The target was the ESAT-6-like protein from Actinomycetes.

Target sequence: MGQGFGTDVELMQRSAAQVEEVRNNVDQAISKLQGEIDPVIASWEGTASRTFQKLMDQFRQNADVITTRLQEISENIKSSGQDYAQRDEEQAAEVSKIEGMLNG

Starting minibinder sequence: MSKEKRKKIVEDVIEVKREEKELEEILRNMFEFLEEHGSDEKLVKKVRKIKRKFLREDIFNPSPWLLVDRLIMRFVERGEEREEEEEE

Predicted complex (target, then binder):
């Protein structure tokens, strides 16, 4: 009867990996965007440059919030899967102990 | 998985959806600014190419959203996705 437990752990590991892949893709997209925009604005000066730099800073701050949260989601999924696997091992050990007492 | 950890994961995923929407809006404002201040047509065309890459069918939409929605389905079993965002 532990079939659901094993399947749930595999699903959680897969889900955490998918979240990490999303986080990596977002990180890569942000880096690529900055790299493509920087040469566009390289010669900008004055008020336009200062205004755009503030927009860029705001973008980076909000992007960091997202990637940090994605990392936290992945870690929470992984720890939940680990908790689930640990409980399954504890149940199996408890059943084995009971069997030993009956046979012994 | 404990109910508390599942609820936390779901709440964080919902928050990511809102934060991504905010990020997309900031990015649109950035591209509008770049287009307004383009010094020549060649630069404006380059800005539009970058904009298309990152906004339309771009890395932020739908790829992250589709995966986030799948995670919600896995952890709340569909039914909890009802429109809880104020039915008005």
């Amino acid at each position: 009867m532990g079939q659901g437990f094993g399947t749930d752990v595999e699903l959680m590991q897969r889900s955490a990996a998918q979240v990490e892949e999303v986080r990596n893709n977002v990180d890569q997209a942000i880096s690529k965007l900055q790299g493509e925009i920087d040469p566009v604005i390289a010669s900008w000066e004055g008020t336009a440059s200062r205004t755009f730099q503030k927009l860029m800073d705001q973008f980076r701050q909000n992007a960091d919030v997202i990637t940090t949260r994605l990392q936290e989601i992945s870690e929470n999924i992984k720890s939940s899967g680990q908790d689930y696997a640990q409980r399954d091992e504890e149940q199996a050990a408890e059943v084995s102990k009971i069997e030993g007492m009956l046979n012994g | 998985m404990s109910k508390e950890k599942r609820k936390k994961i779901v709440e964080d995923v919902i928050e990511v959806k809102r934060e991504e929407k905010e990020l997309e809006e900031i990015l649109r404002n950035m591209f509008e600014f770049l287009e307004e201040h383009g010094s020549d047509e060649k630069l404006v065309k380059k800005v539009r190419k970058i904009k298309r890459k990152f906004l339309r069918e771009d890395i932020f939409n739908p790829s992250p959203w589709l995966l986030v929605d799948r995670l919600i389905m896995r952890f709340v079993e569909r039914g909890e996705e009802r429109e809880e965002e104020e039915e008005e």

All structures here were modeled, and every effect on binding is a prediction drawn from them, not a measurement.

## Variant 1: K7R, D12K, F54Y

The binder's Asp12 formed a salt bridge with target Arg69 but sat near the like-charged Glu72. Binder Phe54 lay against target Ala29, Lys32, Leu33 and Glu36, while binder Lys7 had no lasting contact. Of the starting design and this variant, neither was predicted to bind better, so the start was kept. Lys12 paired with target Glu72 instead of Arg69, perhaps an even trade, and Tyr54 retained target Leu33 and Glu36.

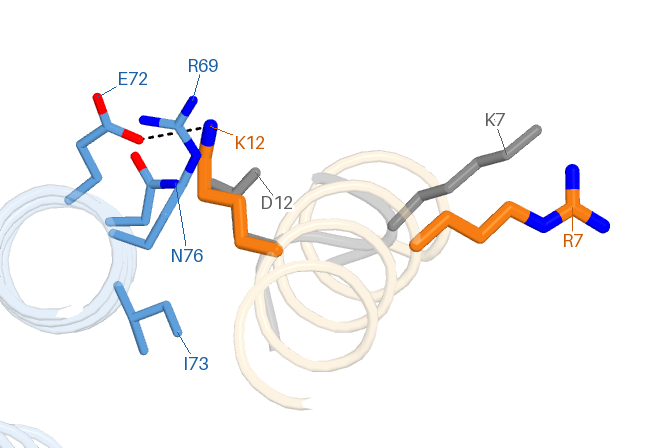
D12K and K7R, with old side chains in gray, new ones in orange, and target Arg69, Glu72, Ile73 and Asn76 in blue. These views use one predicted model apiece and draw its polar contacts as dashes; the text counts only contacts that most of the models share.

## Variant 2: L27M, I59F, F60T

Leu27, in the binder's first helix, touched target Leu33 and Phe59. In a binder loop, Ile59 rested on target Ala29, which Phe60 only grazed. The substitutions were predicted to be affinity-neutral and were not kept. Met27 held target Phe59 but lost Leu33, and the altered loop residues made little or no contact, suggesting that the lost interactions had contributed little.

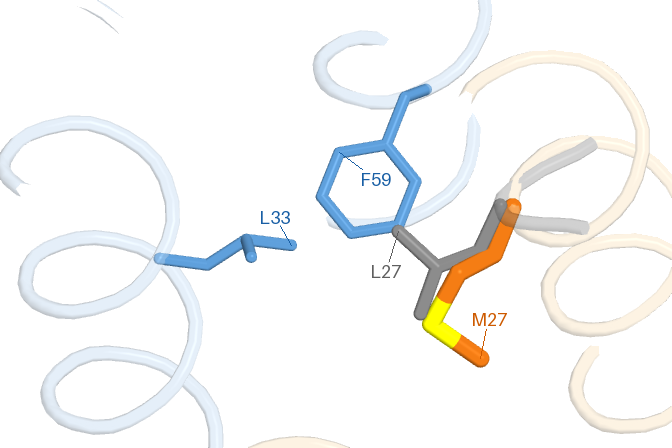
L27M with target Leu33 and Phe59.

## Variant 3: L34M, F60G, R74E

Binder Leu34 sat among target Ile37, Trp44 and Phe52. Binder Phe60 brushed target Ala29, and binder Arg74 leaned on target Leu11. The variant was predicted to bind about as well as before, and the starting design stayed. Met34 kept leucine's partners and added target Val40, so one flexible hydrophobic side chain apparently could replace another. Gly60 made no contact, and Glu74 scarcely reached target Leu11.

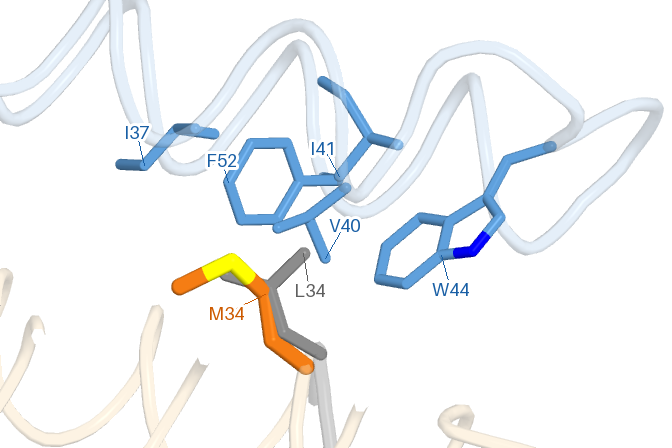
L34M with target Ile37, Val40, Ile41, Trp44 and Phe52.

## Variant 4: L43D, P64I, W65Y

Pro64, near the start of the binder's third helix, touched target Val22, while its neighbor Trp65 had no regular partner. Binder Leu43 only skimmed target Val40. Once these substitutions were made, the binder was expected to grip more tightly, and it became the best design so far.

Ile64 settled against target Val26, whereas Asp43 and Tyr65 added no contacts. Farther along the third helix, Leu67 gained target Val19, and Arg78 formed a salt bridge with target Asp8. The larger hydrophobic side chain at 64 may have seated this helix better, though it was not tested alone.

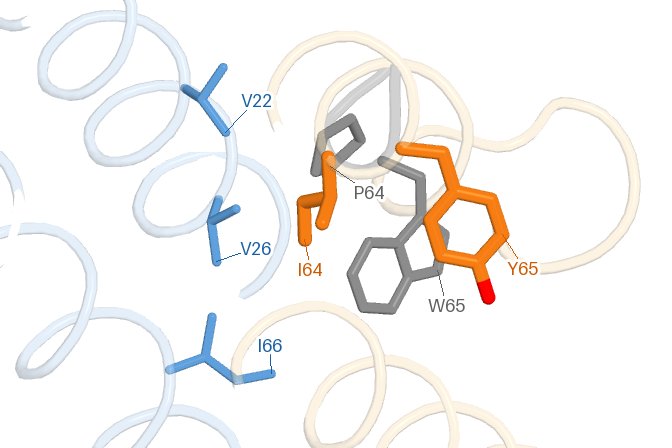
P64I and W65Y with target Val22, Val26 and Ile66.

## Variant 5: K53G, F54L, L67M

In the binder's second helix, Lys53 paired with target Glu36, and Phe54 covered target Ala29, Lys32 and Leu33. Binder Leu67 touched target Gln18, Val19 and Val22. Taken together, the substitutions appeared to disfavor binding in the model and were dropped. Neither Gly53 nor Leu54 held on to the target, and Met67 shifted to target Val22 and Leu70. Losing a salt bridge and the adjacent aromatic ring probably loosened the second helix's hold.

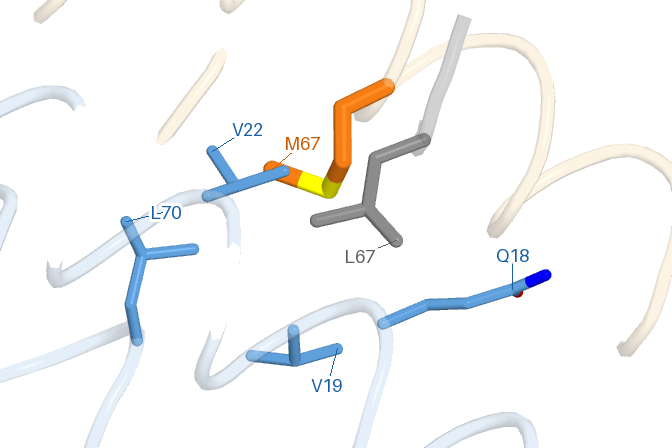
L67M with target Gln18, Val19, Val22 and Leu70.

## Variant 6: I64L, L71H, R78G

Along the binder's third helix, Ile64 touched target Val26, Leu71 grazed target Ser15, Val19 and Ile73, and Arg78 paired with target Asp8. Between this variant and the best design so far, the prediction favored the latter. His71 gained a hydrogen bond to target Gln18, but Leu64 moved to target Val22 and Gly78 lost the salt bridge. That loss, together with glycine's tendency to destabilize helices, may have outweighed the gain.

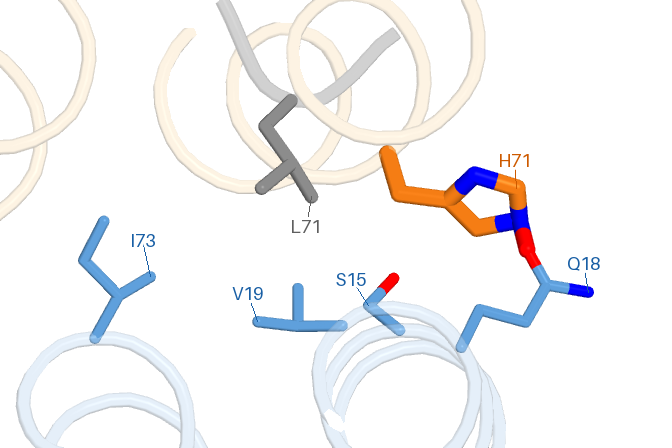
L71H with target Ser15, Gln18, Val19 and Ile73.

## Variant 7: E19F, K53R, R82N

The binder's Glu19, Lys53 and Arg82 formed salt bridges with target Arg69, Glu36 and Asp8, respectively. The set was predicted to be affinity-reducing and was discarded. Phe19 lay against target Asn62, Val65 and Ile66, Arg53 preserved its bridge, and Asn82 lost contact. Since Glu19's bridge had vanished in variant 1 without a net penalty, the bulky ring or the lost pairing at 82 seemed the likelier cause.

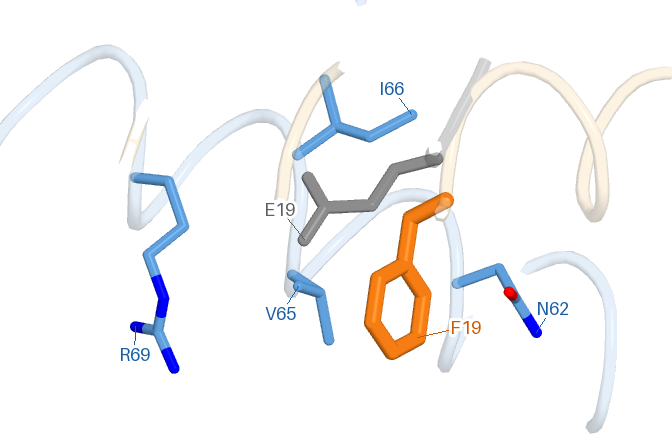
E19F with target Asn62, Val65, Ile66 and Arg69.

## Variant 8: E20H, L27I, F33D

Phe33, late in the binder's first helix, nestled among target Trp44, Ala48, Thr51, Phe52 and Leu55. Binder Leu27 touched target Leu33 and Phe59, and binder Glu20 brushed target Ile66. The variant ended up with weaker predicted binding and was set aside. Asp33 retained only target Leu55. Ile27 lost target Leu33, but so had Met27 in neutral variant 2, which pointed to the small, charged aspartate in a largely hydrophobic patch as the main cost.

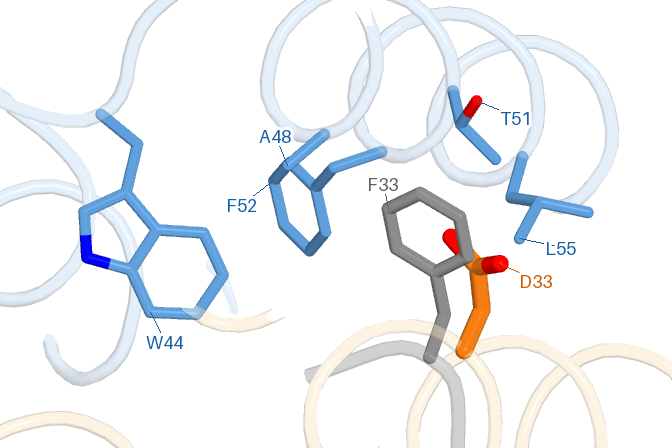
F33D with target Trp44, Ala48, Thr51, Phe52 and Leu55.

## Variant 9: M1F, F33Q, F54K

Binder Met1 touched target Met12, Ser80 and Tyr84, with a backbone hydrogen bond to the last. The binder's Phe33 occupied the patch by target Trp44, and its Phe54 the patch by target Leu33. With the substitutions in place, the modeled grip was looser, and none was kept. Phe1 exchanged target Tyr84 for Ile77, Gln33 held only target Phe52, and Lys54 made no stable contact. Replacing interface rings with polar side chains probably sacrificed hydrophobic burial.

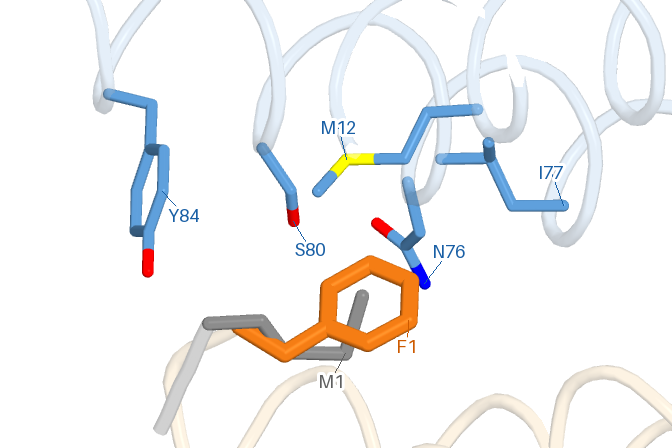
M1F with target Met12, Asn76, Ile77, Ser80 and Tyr84.

## Variant 10: E19K, F54Y, N61L

Binder Glu19 paired with target Arg69 and touched Val65 and Ile66. Binder Phe54 rested on target Ala29, Lys32 and Leu33, while Asn61 in the binder's loop had no steady partner. As a group, the substitutions were predicted to favor binding, and this became the best design so far.

Tyr54 kept target Lys32 and Leu33 and hydrogen-bonded to Glu36. Leu61 reached target Val26, and the unchanged binder Phe60 gained target Phe59. Lys19 gave up the salt bridge. Because F54Y had also appeared in neutral variant 1, the loop's added hydrophobic contact was a plausible contributor, but no substitution was isolated.

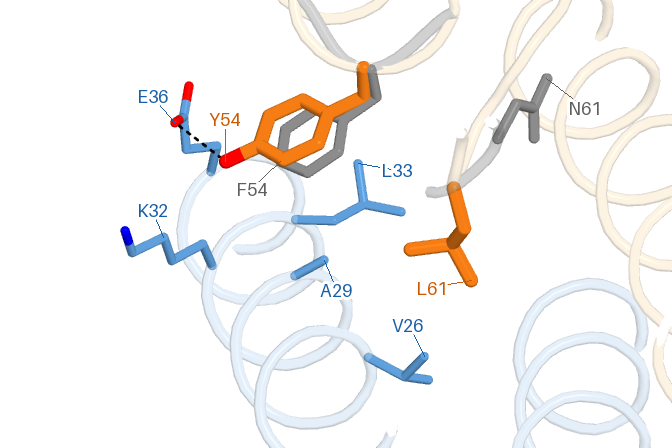
F54Y and N61L with target Val26, Ala29, Lys32, Leu33 and Glu36.

## Variant 11: E20K, S63H, L67Y

Binder Leu67 fitted against target Gln18, Val19 and Val22, while the binder's Glu20 and Ser63 only grazed target Ile66 and Val22, respectively. Of the two designs, the best so far remained the better predicted binder. Lys20 and His63 stayed peripheral, and Tyr67 kept only target Gln18. Its larger, more polar ring probably suited the target's valines less well than leucine had.

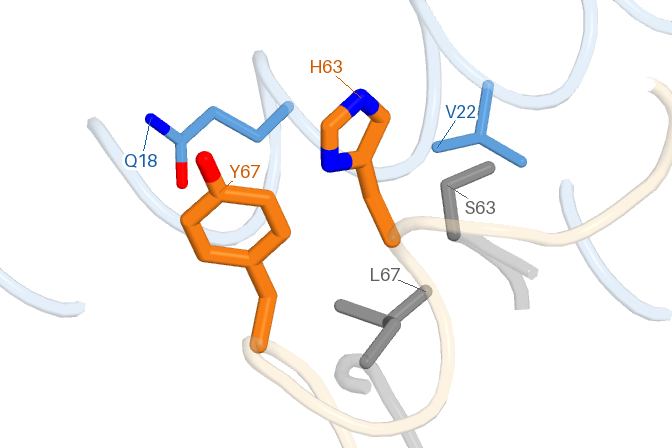
L67Y and S63H with target Gln18 and Val22, the old binder overlaid on the new pose.

## Variant 12: H37N, F60G, L67K

Binder Phe60 by now lay among target Ala29, Ile30, Leu33 and Phe59. Binder His37 touched target Trp44, and binder Leu67 target Gln18, Val19 and Val22. The combination was computed to reduce affinity and was not adopted. Asn37 kept its partner, but Gly60 and Lys67 lost theirs. F60G had been tolerated in variant 3, when the ring hardly met the target. Here it removed an engaged side chain, likely compounding the cost of a charge at 67.

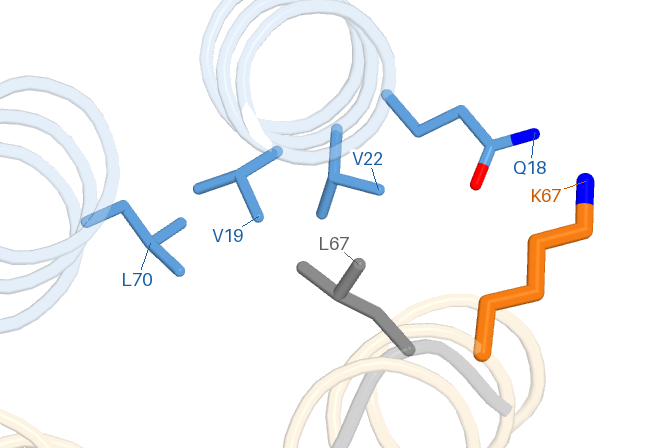
L67K with target Gln18, Val19, Val22 and Leu70.

## Variant 13: I9V, F60K, R74M

Binder Ile9 touched target Asn76 and Ile77, binder Phe60 filled the patch around target Ile30, and binder Arg74 hydrogen-bonded to target Ser15 and Gln18. This variant came out binding worse in the prediction and was dropped. Val9 and Lys60 made only glancing contact, and Met74 rested on target Leu11 without the hydrogen bonds. Each substitution gave something up, so any could have contributed.

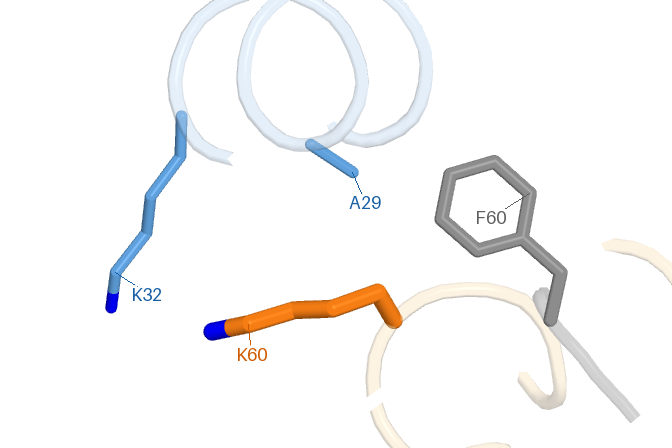
F60K with target Ala29 and Lys32, the old binder overlaid on the new pose.

## Variant 14: V13W, K19A, M30F

On the binder's first helix, Val13 touched target Ile73, Lys19 touched target Val65 and Ile66, and Met30 reached among target Phe52, Leu55, Met56 and Phe59. Once substituted, the binder was expected to hold far more loosely, and it was rejected. Phe30 gained target Ile37 but lost Met56 and Phe59, while Trp13 added target Leu70 and Ala19 added target Asn62. Rigid rings may have displaced the helix despite these new contacts.

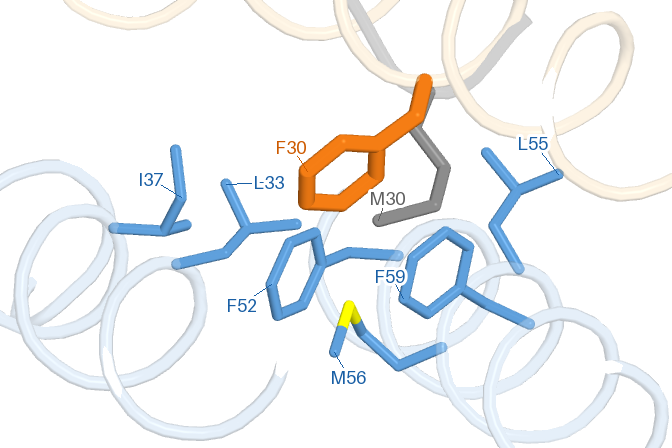
M30F with target Leu33, Ile37, Phe52, Leu55, Met56 and Phe59.

## Variant 15: M30F, L34I, F60R

The binder's Met30 and Phe60 both touched target Phe59, and its Leu34 lay against target Ile37, Trp44 and Phe52. Together, the substitutions appeared to disfavor modeled binding strongly and were discarded. Phe30 again lost target Met56 and Phe59, Ile34 lost target Ile37, and Arg60 only brushed target Asn25. This second large drop with M30F suggested that the site needed methionine's flexibility, although M30F was never tested alone.

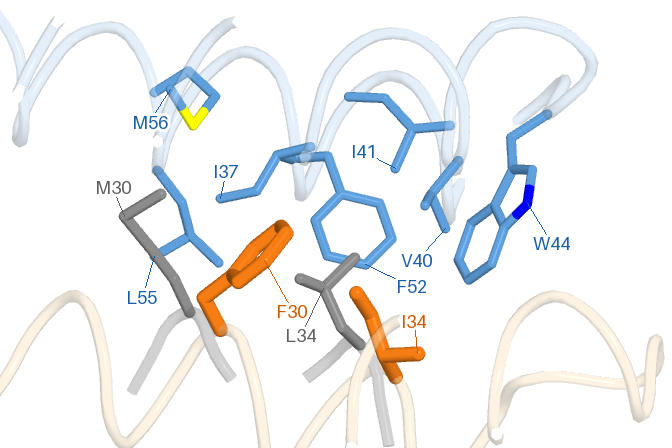
M30F and L34I with target Ile37, Trp44, Phe52, Leu55 and Met56.

## Variant 16: I9M, L23F, L67I

Binder Leu23 sat among target Phe59, Asn62, Ala63 and Ile66. Binder Ile9 touched target Asn76 and Ile77, and binder Leu67 target Gln18, Val19 and Val22. Of the pair, the best design so far was predicted to bind better, and it stayed. Phe23 kept the same partners, Met9 lost target Asn76, and Ile67 scarcely reached target Val22. Shape, as well as hydrophobicity, therefore seemed to matter at 67.

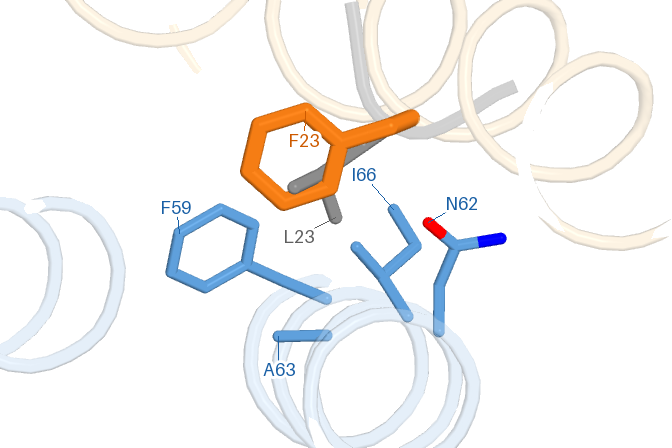
L23F with target Phe59, Asn62, Ala63 and Ile66.

## Variant 17: V13Y, M30I, R78K

Binder Val13 touched target Ile73, binder Met30 lay among target Phe52, Leu55, Met56 and Phe59, and binder Arg78 paired with target Asp8. The set was predicted to be affinity-reducing and was not kept. Ile30 retained methionine's partners, so its contacts did not explain the result. Tyr13 only grazed target Ile73, and the shorter Lys78 lost the salt bridge, either of which could have mattered.

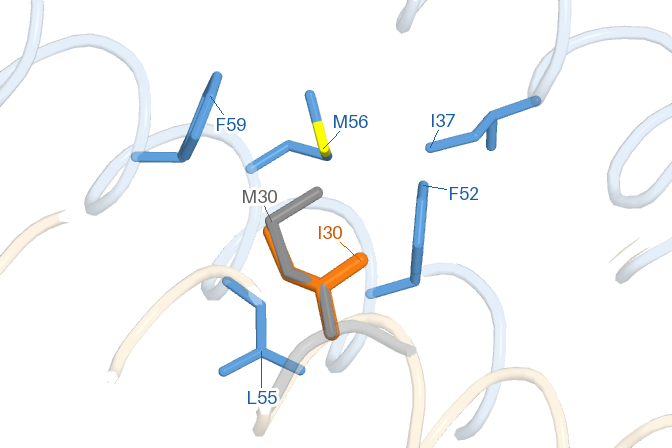
M30I with target Ile37, Phe52, Leu55, Met56 and Phe59.

## The final design

The overall best was variant 10, carrying L43D, P64I and W65Y along with E19K, F54Y and N61L. It was predicted to bind far better than the start, and its interface was modeled with confidence.

Final sequence: MSKEKRKKIVEDVIEVKRKEKELEEILRNMFEFLEEHGSDEKDVKKVRKIKRKYLREDIFLPSIYLLVDRLIMRFVERGEEREEEEEE

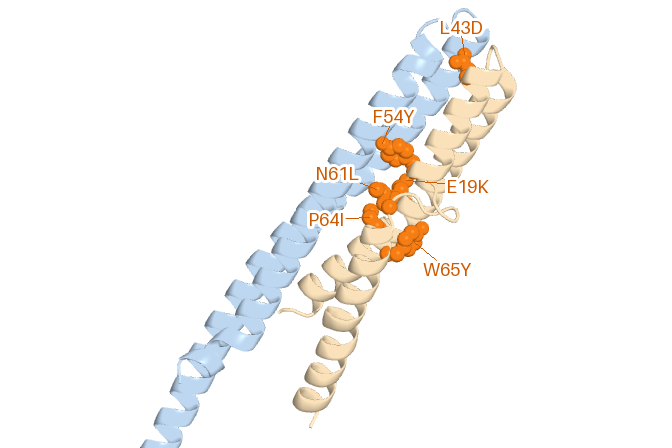
The final complex, with the target in pale blue, the binder in pale orange and the side chains that differ from the start as orange spheres.

## What the target wanted

The predictions favored a hydrophobic face on the binder's first helix: aliphatic Ile9, Val13 and Leu23, flexible Met30, aromatic Phe33, and leucine or methionine at 34. They also favored extending that surface with an aromatic ring at binder position 54, Phe60 and Leu61 in the loop, and Ile64 and Leu67 on the third helix, covering the target from Val19 to Leu33. Around it, the preferred design paired binder Lys53 with target Glu36, binder Arg74 with target Ser15 and Gln18, and binder Arg78 and Arg82 with target Asp8.

Because substitutions always came in groups, each positional preference was an inference. The predictions argued against variants with bulky rings at binder positions 13 and especially 30, polar replacements for Phe33, nonaromatic residues at 54, or methionine, tyrosine, lysine or isoleucine in place of Leu67. They also went against removing Phe60 once it was engaged, or giving up the arginines that reached target Asp8.